Researcher: The target is a GntR family transcriptional regulator-like protein from Bacillales.

Its sequence is: MTMDFSRDKPIYSQLVDRICGDILKGQILLGDRLPSVREYAVETGVNVNTVQRVYKELEAMNITETKRGQGTFITTNEERIEGLRDDMKNKLAESFLTSIEALGFSKEEMLVVLKNKA

The starting nanobody is: EVQLVESGGGLVQAGGSLRLFCAASGFTVSDYVVAWLRQAPGKRREWVATILTDGSTKYAKSVKDRFTISRDNAKNTVSLQMNSLKPEDTAIYFCAKSKPRHQIGKISWGQGTQVTVSS

Modeller: Every structure and binding outcome here is computed rather than measured.

Researcher: What's H to N at position 102 of the nanobody likely to do to binding?

Modeller: Nothing much, by prediction, so the start remains the working design. H102, in CDR3, hydrogen-bonds to the target's E39 and rests against it, while asparagine only grazes target R33, E39 and E43. That hydrogen bond seems dispensable.

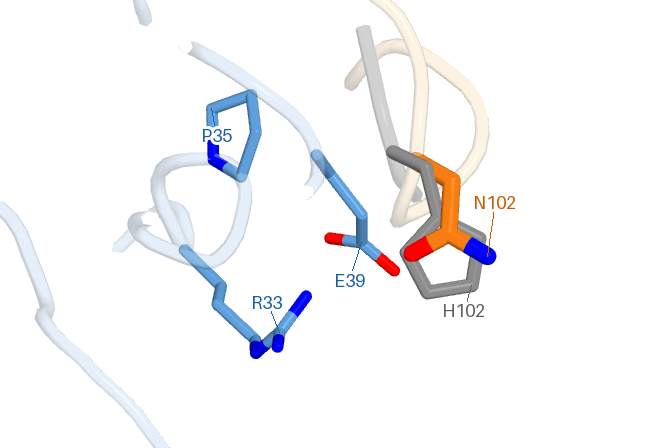
H to N at position 102, with the old side chain gray, the new one orange, and target R33, P35 and E39 blue. The close-ups each come from a single predicted structure, whose polar contacts are dashed; the text goes by what most predictions agree on, which may be fewer bonds.

Researcher: Is binding lost with A to I at position 96 plus R to Y at position 101?

Modeller: Yes, predicted binding declines. In CDR3, A96 brushes target L29, and R101 sits near the similarly charged target R33. Tyrosine would remove that repulsion, but the variant has no reliable pose, and neither replacement can be blamed individually.

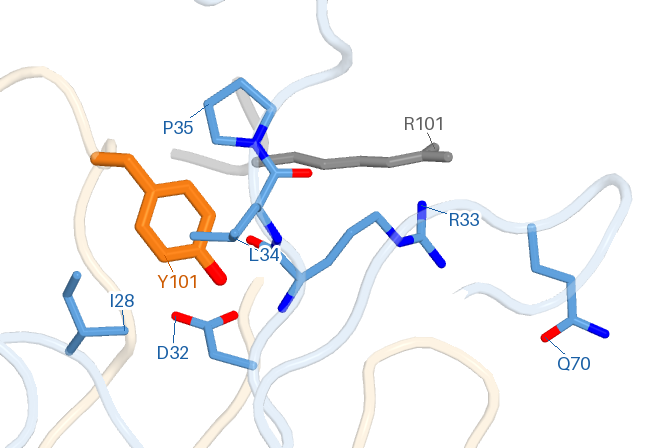
R to Y at position 101, overlaid on the earlier pose near target D32, R33 and P35.

Researcher: With A to V at position 35 and I to L at position 104, is the nanobody a weaker or stronger partner?

Modeller: Weaker, the prediction suggests. A35 in CDR1 lies against target L29, and I104 in CDR3 against target P35 and Y40. Both replacements stay hydrophobic, so shape may be the trouble, though the variant's placement is too uncertain to show where.

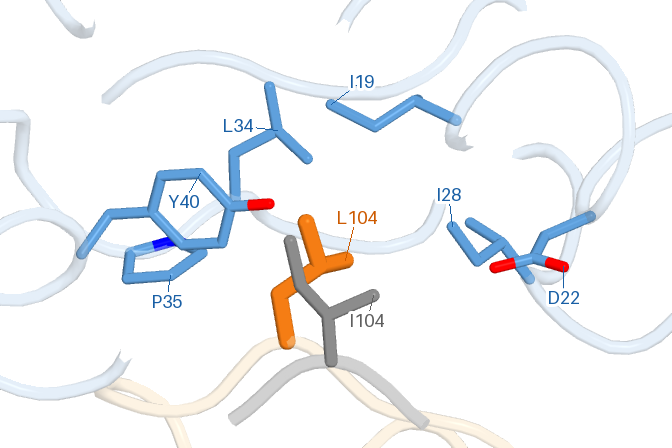
I to L at position 104, near target I28, P35 and Y40.

Researcher: Label T to L at position 50 with K to R at position 106 as gain, loss or neutral for binding.

Modeller: A predicted loss. T50 in CDR2 hydrogen-bonds to the backbone of target L30, and K106 in CDR3 leans on target Q27. Leucine adds bulk and has no hydroxyl to offer, which makes it a suspect, but no dependable structure confirms that.

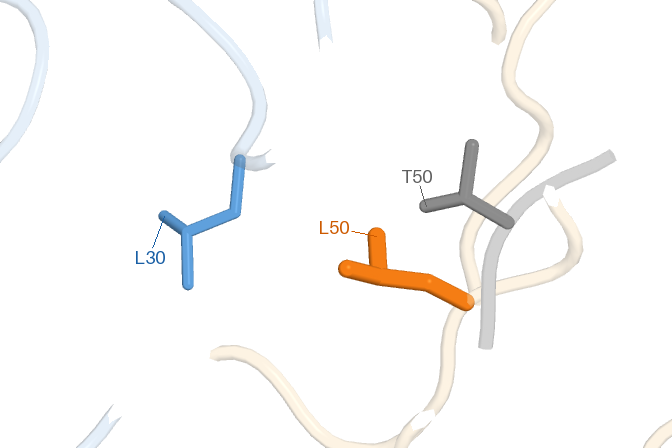
T to L at position 50, beside target L30.

Researcher: What are A to V at position 96 and S to K at position 98 likely to do?

Modeller: Diminish binding, as modelled. Both small CDR3 residues lightly touch target L29, and S98 also reaches target D32. Lysine could in principle pair with that aspartate, but no convincing pose emerges. The larger side chains may lack room.

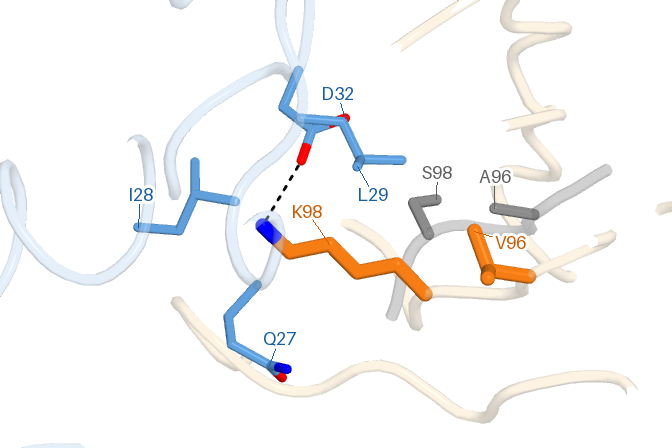
A to V at position 96 and S to K at position 98, near target L29 and D32.

Researcher: Is binding lost with A to Y at position 96 and I to V at position 107?

Modeller: Yes, it's expected to decline. A96 and I107, both in CDR3, meet the same target residue, L29. An aromatic ring replacing a methyl group could crowd it, though the new contacts are uncertain and the two effects can't be separated.

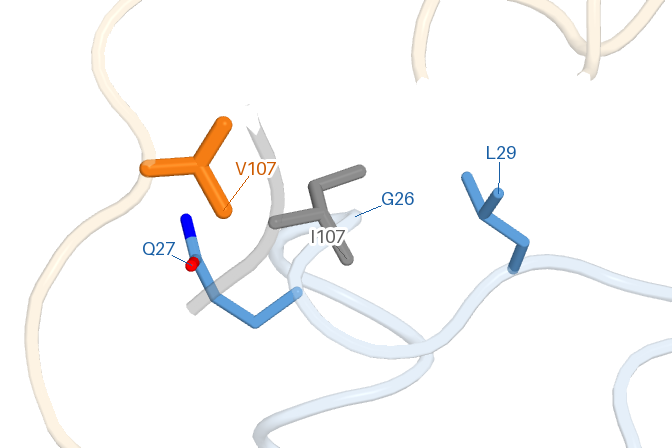
I to V at position 107, overlaid on the earlier pose near target G26, Q27 and L29.

Researcher: Does V to I at position 33 make a weaker or stronger partner?

Modeller: Weaker, by prediction. V33 in CDR1 sits against target D32. Isoleucine is just a carbon larger, yet the nanobody can no longer be placed with confidence, suggesting little tolerance for extra bulk there.

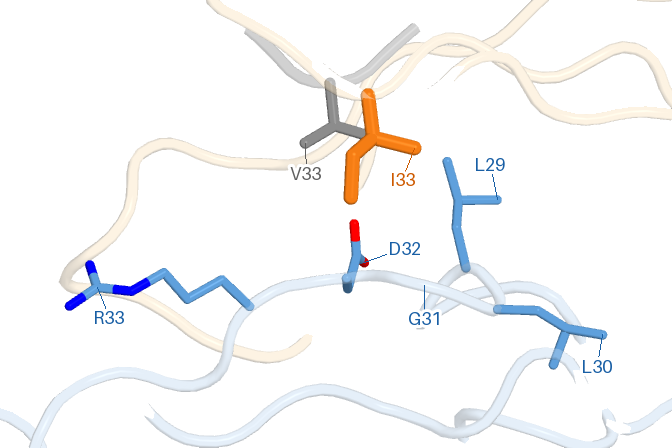
V to I at position 33, beside target L29 through R33.

Researcher: Gain, loss or neutral for K to Q at position 97 with I to A at position 104?

Modeller: A computed loss. K97 in CDR3 only skims target L29, whereas I104 covers target P35 and Y40. Alanine would give up much of that hydrophobic surface, but without a trustworthy pose, the lost lysine charge could also be responsible.

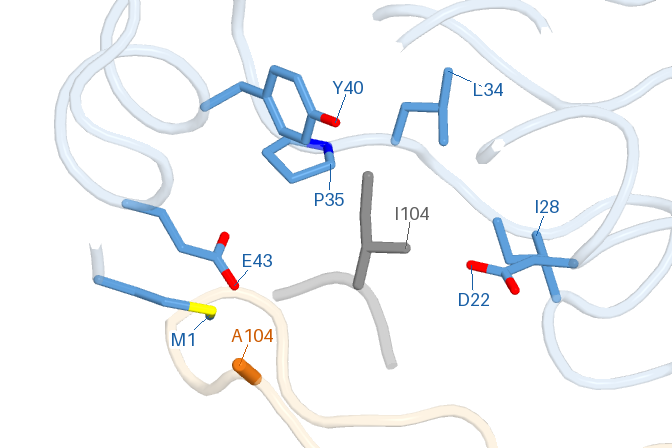
I to A at position 104, overlaid on the earlier pose near target I28, P35 and Y40.

Researcher: What are K to H at position 58 and G to H at position 105 likely to do?

Modeller: Likely nothing to predicted binding. In CDR2, H58 keeps the contact with target T76 and sheds the lysine's like-charge approach to target K67. In CDR3, position 105 grazes target Q27 either way. With no net benefit, the working design stays.

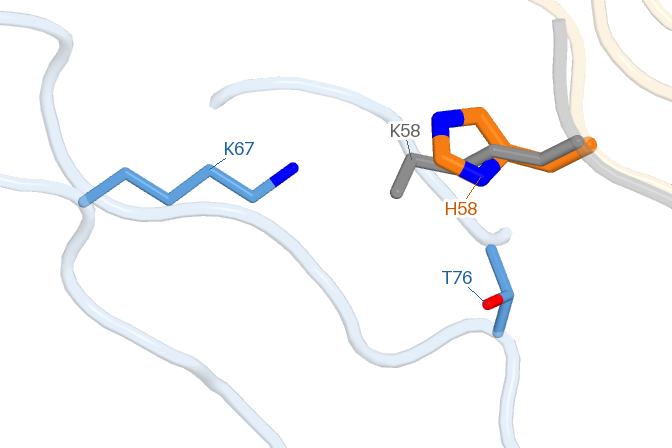
K to H at position 58, beside target K67 and T76.

Researcher: Is binding lost with V to H at position 33?

Modeller: Yes, modelled binding declines. Histidine might look a better companion than valine for target D32, but it yields no reliable pose. A polar and a nonpolar enlargement both fare worse here, which points toward size.

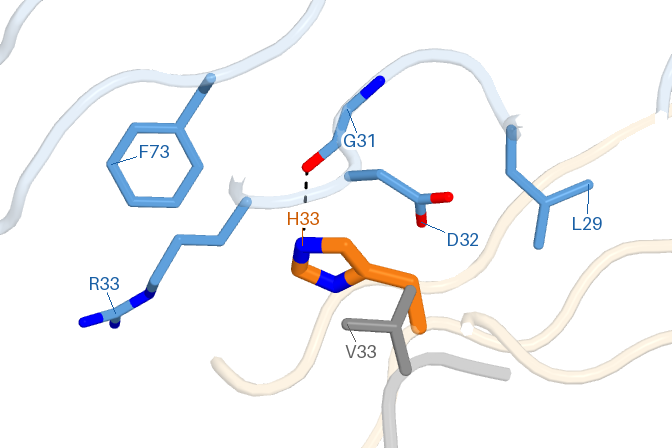
V to H at position 33, near target G31, D32 and R33.

Researcher: Is the variant with only K to R at position 106 a weaker or stronger partner?

Modeller: Apparently neither, in the prediction, so it isn't kept. Arginine preserves the charge and touches target Q27 more lightly than lysine does. That implicates the leucine at position 50 in the earlier pair.

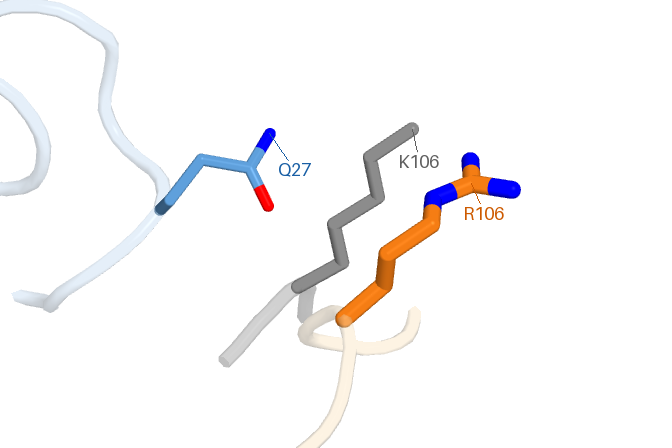
K to R at position 106, beside target Q27.

Researcher: Label T to M at position 50 as gain, loss or neutral.

Modeller: A predicted loss. Methionine can't reproduce threonine's hydrogen bond to the target's L30 backbone, and the pose becomes uncertain. Like leucine, it may be too large and greasy for a spot facing the main chain.

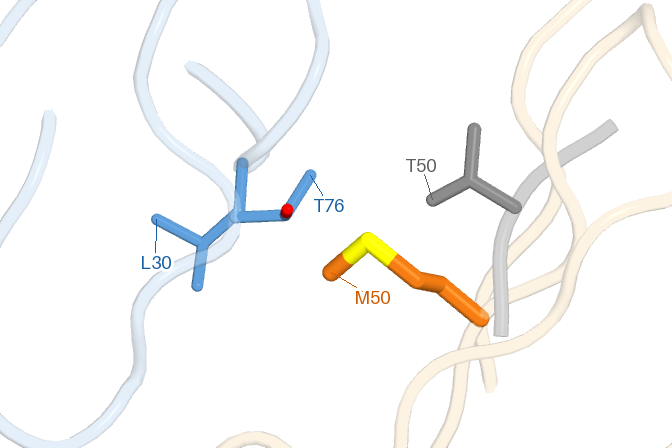
T to M at position 50, near target L30 and T76.

Researcher: What's I to A at position 107 likely to do to binding?

Modeller: Enhance it, according to the prediction, and this becomes the working design. A107 still rests on target L29, and its backbone now hydrogen-bonds to that of target Q27. The nanobody's A96 also settles against target L29, and its framework W109 against target G26. Trimming the side chain probably lets the main chains approach.

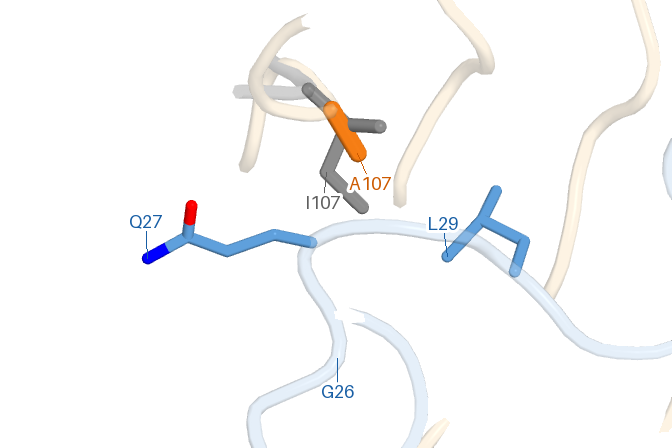
I to A at position 107, beside target G26, Q27 and L29.

Researcher: Is binding lost with K to G at position 99 and H to G at position 102?

Modeller: No, it's predicted to improve, and both join the working design. K99 in CDR3 has no steady partner, while G99 brushes target D32. G102 trades histidine's packing on target E39 for light contact there and at P35.

Elsewhere, the nanobody's I104 gains packing against target I28, L34 and P35, R101 escapes the repulsion of target R33, and K106 stops leaning on target Q27. Glycine's flexibility may let the loop reseat, though neither replacement can take sole credit.

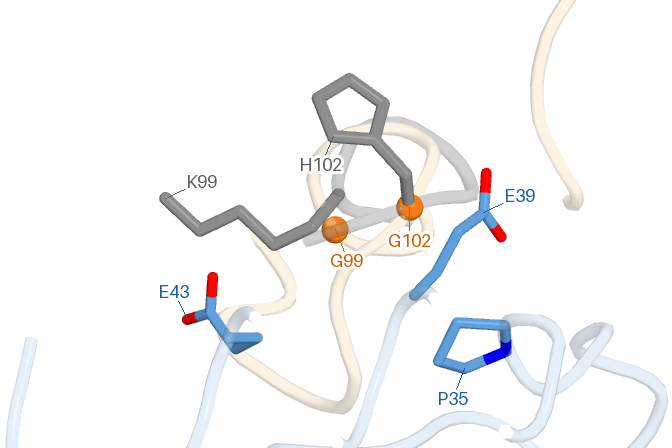
K to G at position 99 and H to G at position 102, near target P35, E39 and E43.

Researcher: Do T to S at position 50 and I to L at position 104 make a weaker or stronger partner?

Modeller: Stronger, as modelled, and both are carried forward. T50 by now only grazes target L30, as does serine. L104 keeps target I28, P35 and Y40, exchanges L34 for I19, and adds a backbone hydrogen bond to target E43. The nanobody's W47 loses its packing on target T76, and its L52 on target G31.

Leucine's branching may suit this hydrophobic patch. Its earlier failure could reflect the accompanying valine at position 35 or the different CDR3 around it.

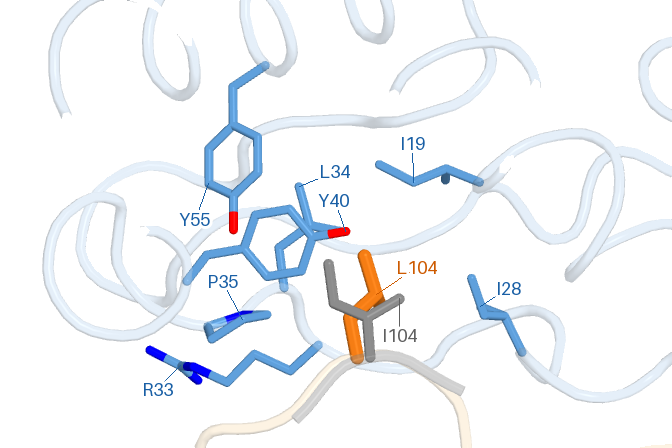
I to L at position 104, among target I19, I28, P35 and Y40.

Researcher: Gain, loss or neutral for V to S at position 33 with Q to M at position 103?

Modeller: A large predicted loss. V33 lightly touches target L29 through D32, while serine reaches only G31 and D32. M103 in CDR3 lies against target E43 as glutamine does, but offers the acid no polar partner. The nanobody's S98 loses its packing on target D32, and L104 its hydrogen bond to target E43. Packing returns at target T76 and L34, but so does K58's repulsion with target K67. Either replacement could be responsible.

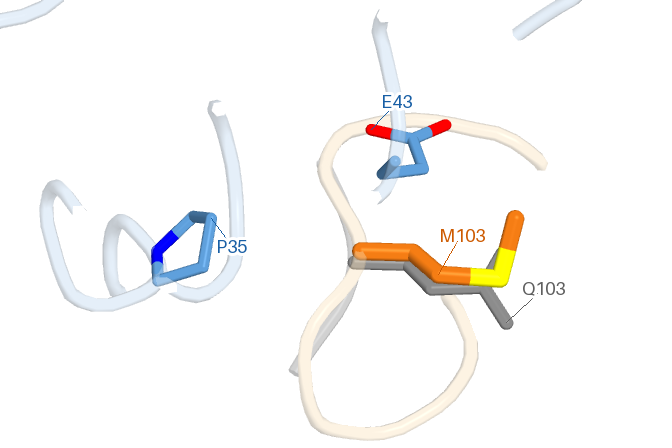
Q to M at position 103, beside target P35 and E43.

Researcher: What's S to A at position 98 likely to do?

Modeller: Sharply diminish predicted binding. S98 nestles against target D32, and removing just its hydroxyl leaves no dependable pose. A small polar group plausibly suits that aspartate, but the packing contact alone doesn't explain so large a drop.

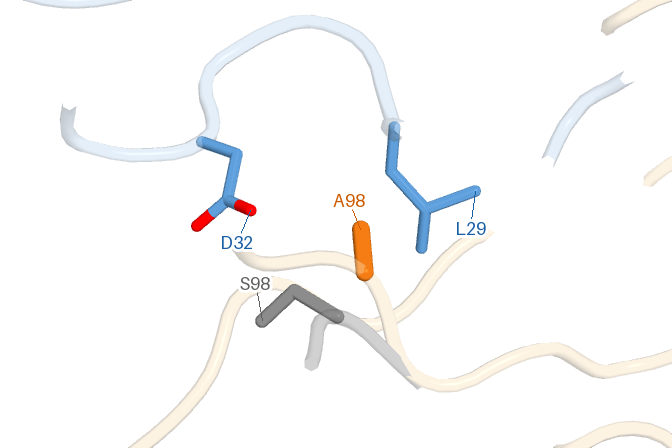
S to A at position 98, overlaid on the earlier pose near target L29 and D32.

Researcher: Is binding lost with A to V at position 35 and L to P at position 104?

Modeller: Yes, computed binding falls steeply. V35 meets target L29 more fully than alanine does. P104 keeps target P35 and Y40 but loses I19, I28 and the hydrogen bond to E43. The nanobody's Q103 also leaves target E43, and its R45 and W109 lose hydrogen bonds to the target backbone at K25 and G26. Proline, rigid and lacking a backbone NH, may distort the loop, though valine could contribute.

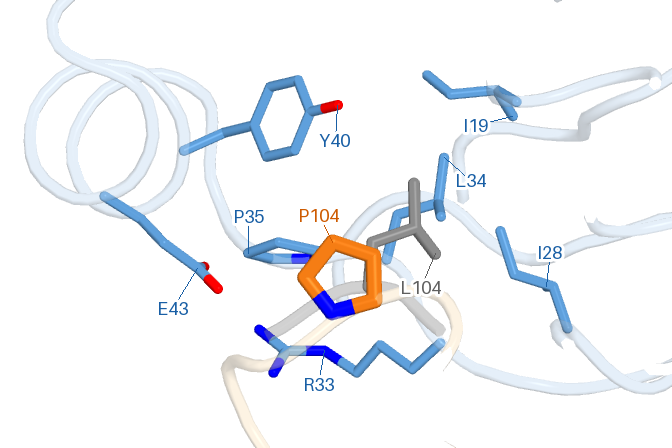
L to P at position 104, near target I19, I28, P35, Y40 and E43.

Researcher: Do S to D at position 50 and A to M at position 96 make a weaker or stronger partner?

Modeller: Far weaker, by prediction. S50 skims target L30, and A96 fits against target L29. Aspartate would put a charge beside a leucine, and methionine could crowd a close fit, but the pose is too uncertain to tell which matters.

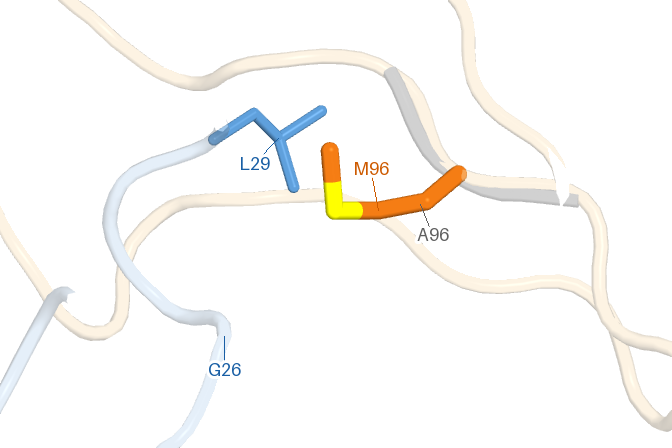
A to M at position 96, overlaid on the earlier pose near target G26 and L29.

Researcher: Which design ranks best overall?

Modeller: The working design carrying S50, G99, G102, L104 and A107. Its predicted binding is far better than the start's, and its interface is confidently modelled.

Its sequence is: EVQLVESGGGLVQAGGSLRLFCAASGFTVSDYVVAWLRQAPGKRREWVASILTDGSTKYAKSVKDRFTISRDNAKNTVSLQMNSLKPEDTAIYFCAKSGPRGQLGKASWGQGTQVTVSS

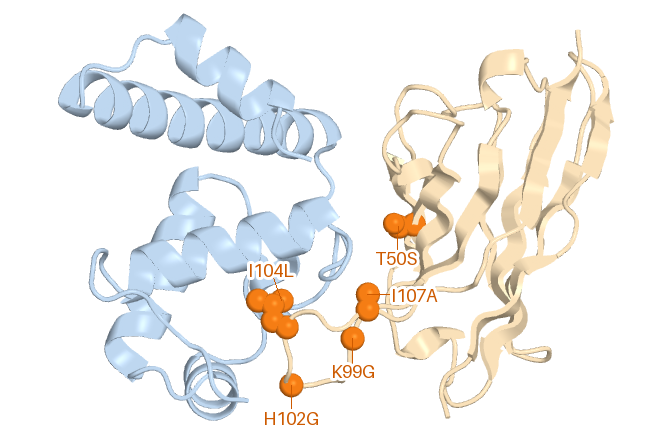
The final complex, with the target pale blue, the nanobody pale orange, and side chains that differ from the start as orange spheres.

Researcher: So what does this target want from a binder?

Modeller: The predictions favor a close approach to the target's loop from G26 to D32. Alanines at nanobody positions 96 and 107 sit against target L29, the backbones of K106 and A107 bond to target Q27, and the small, polar S98 meets target D32. They also favor leucine at 104 in the patch of target I19, I28, P35 and Y40, with glycines at 99 and 102 as a pair and Q103 retained beside target E43.

The framework supports this. R44 and K61 form salt bridges with target E82 and E79, W47 lies on target L30 and E78, and R45 and W109 bond to the target backbone at K25 and G26.

The clearest things to avoid are enlarging V33, putting a long hydrophobic side chain at 50, and removing the hydroxyl at 98. Larger residues at 35 or 96, and alanine or proline at 104, also look unfavorable, though that evidence comes only from paired replacements.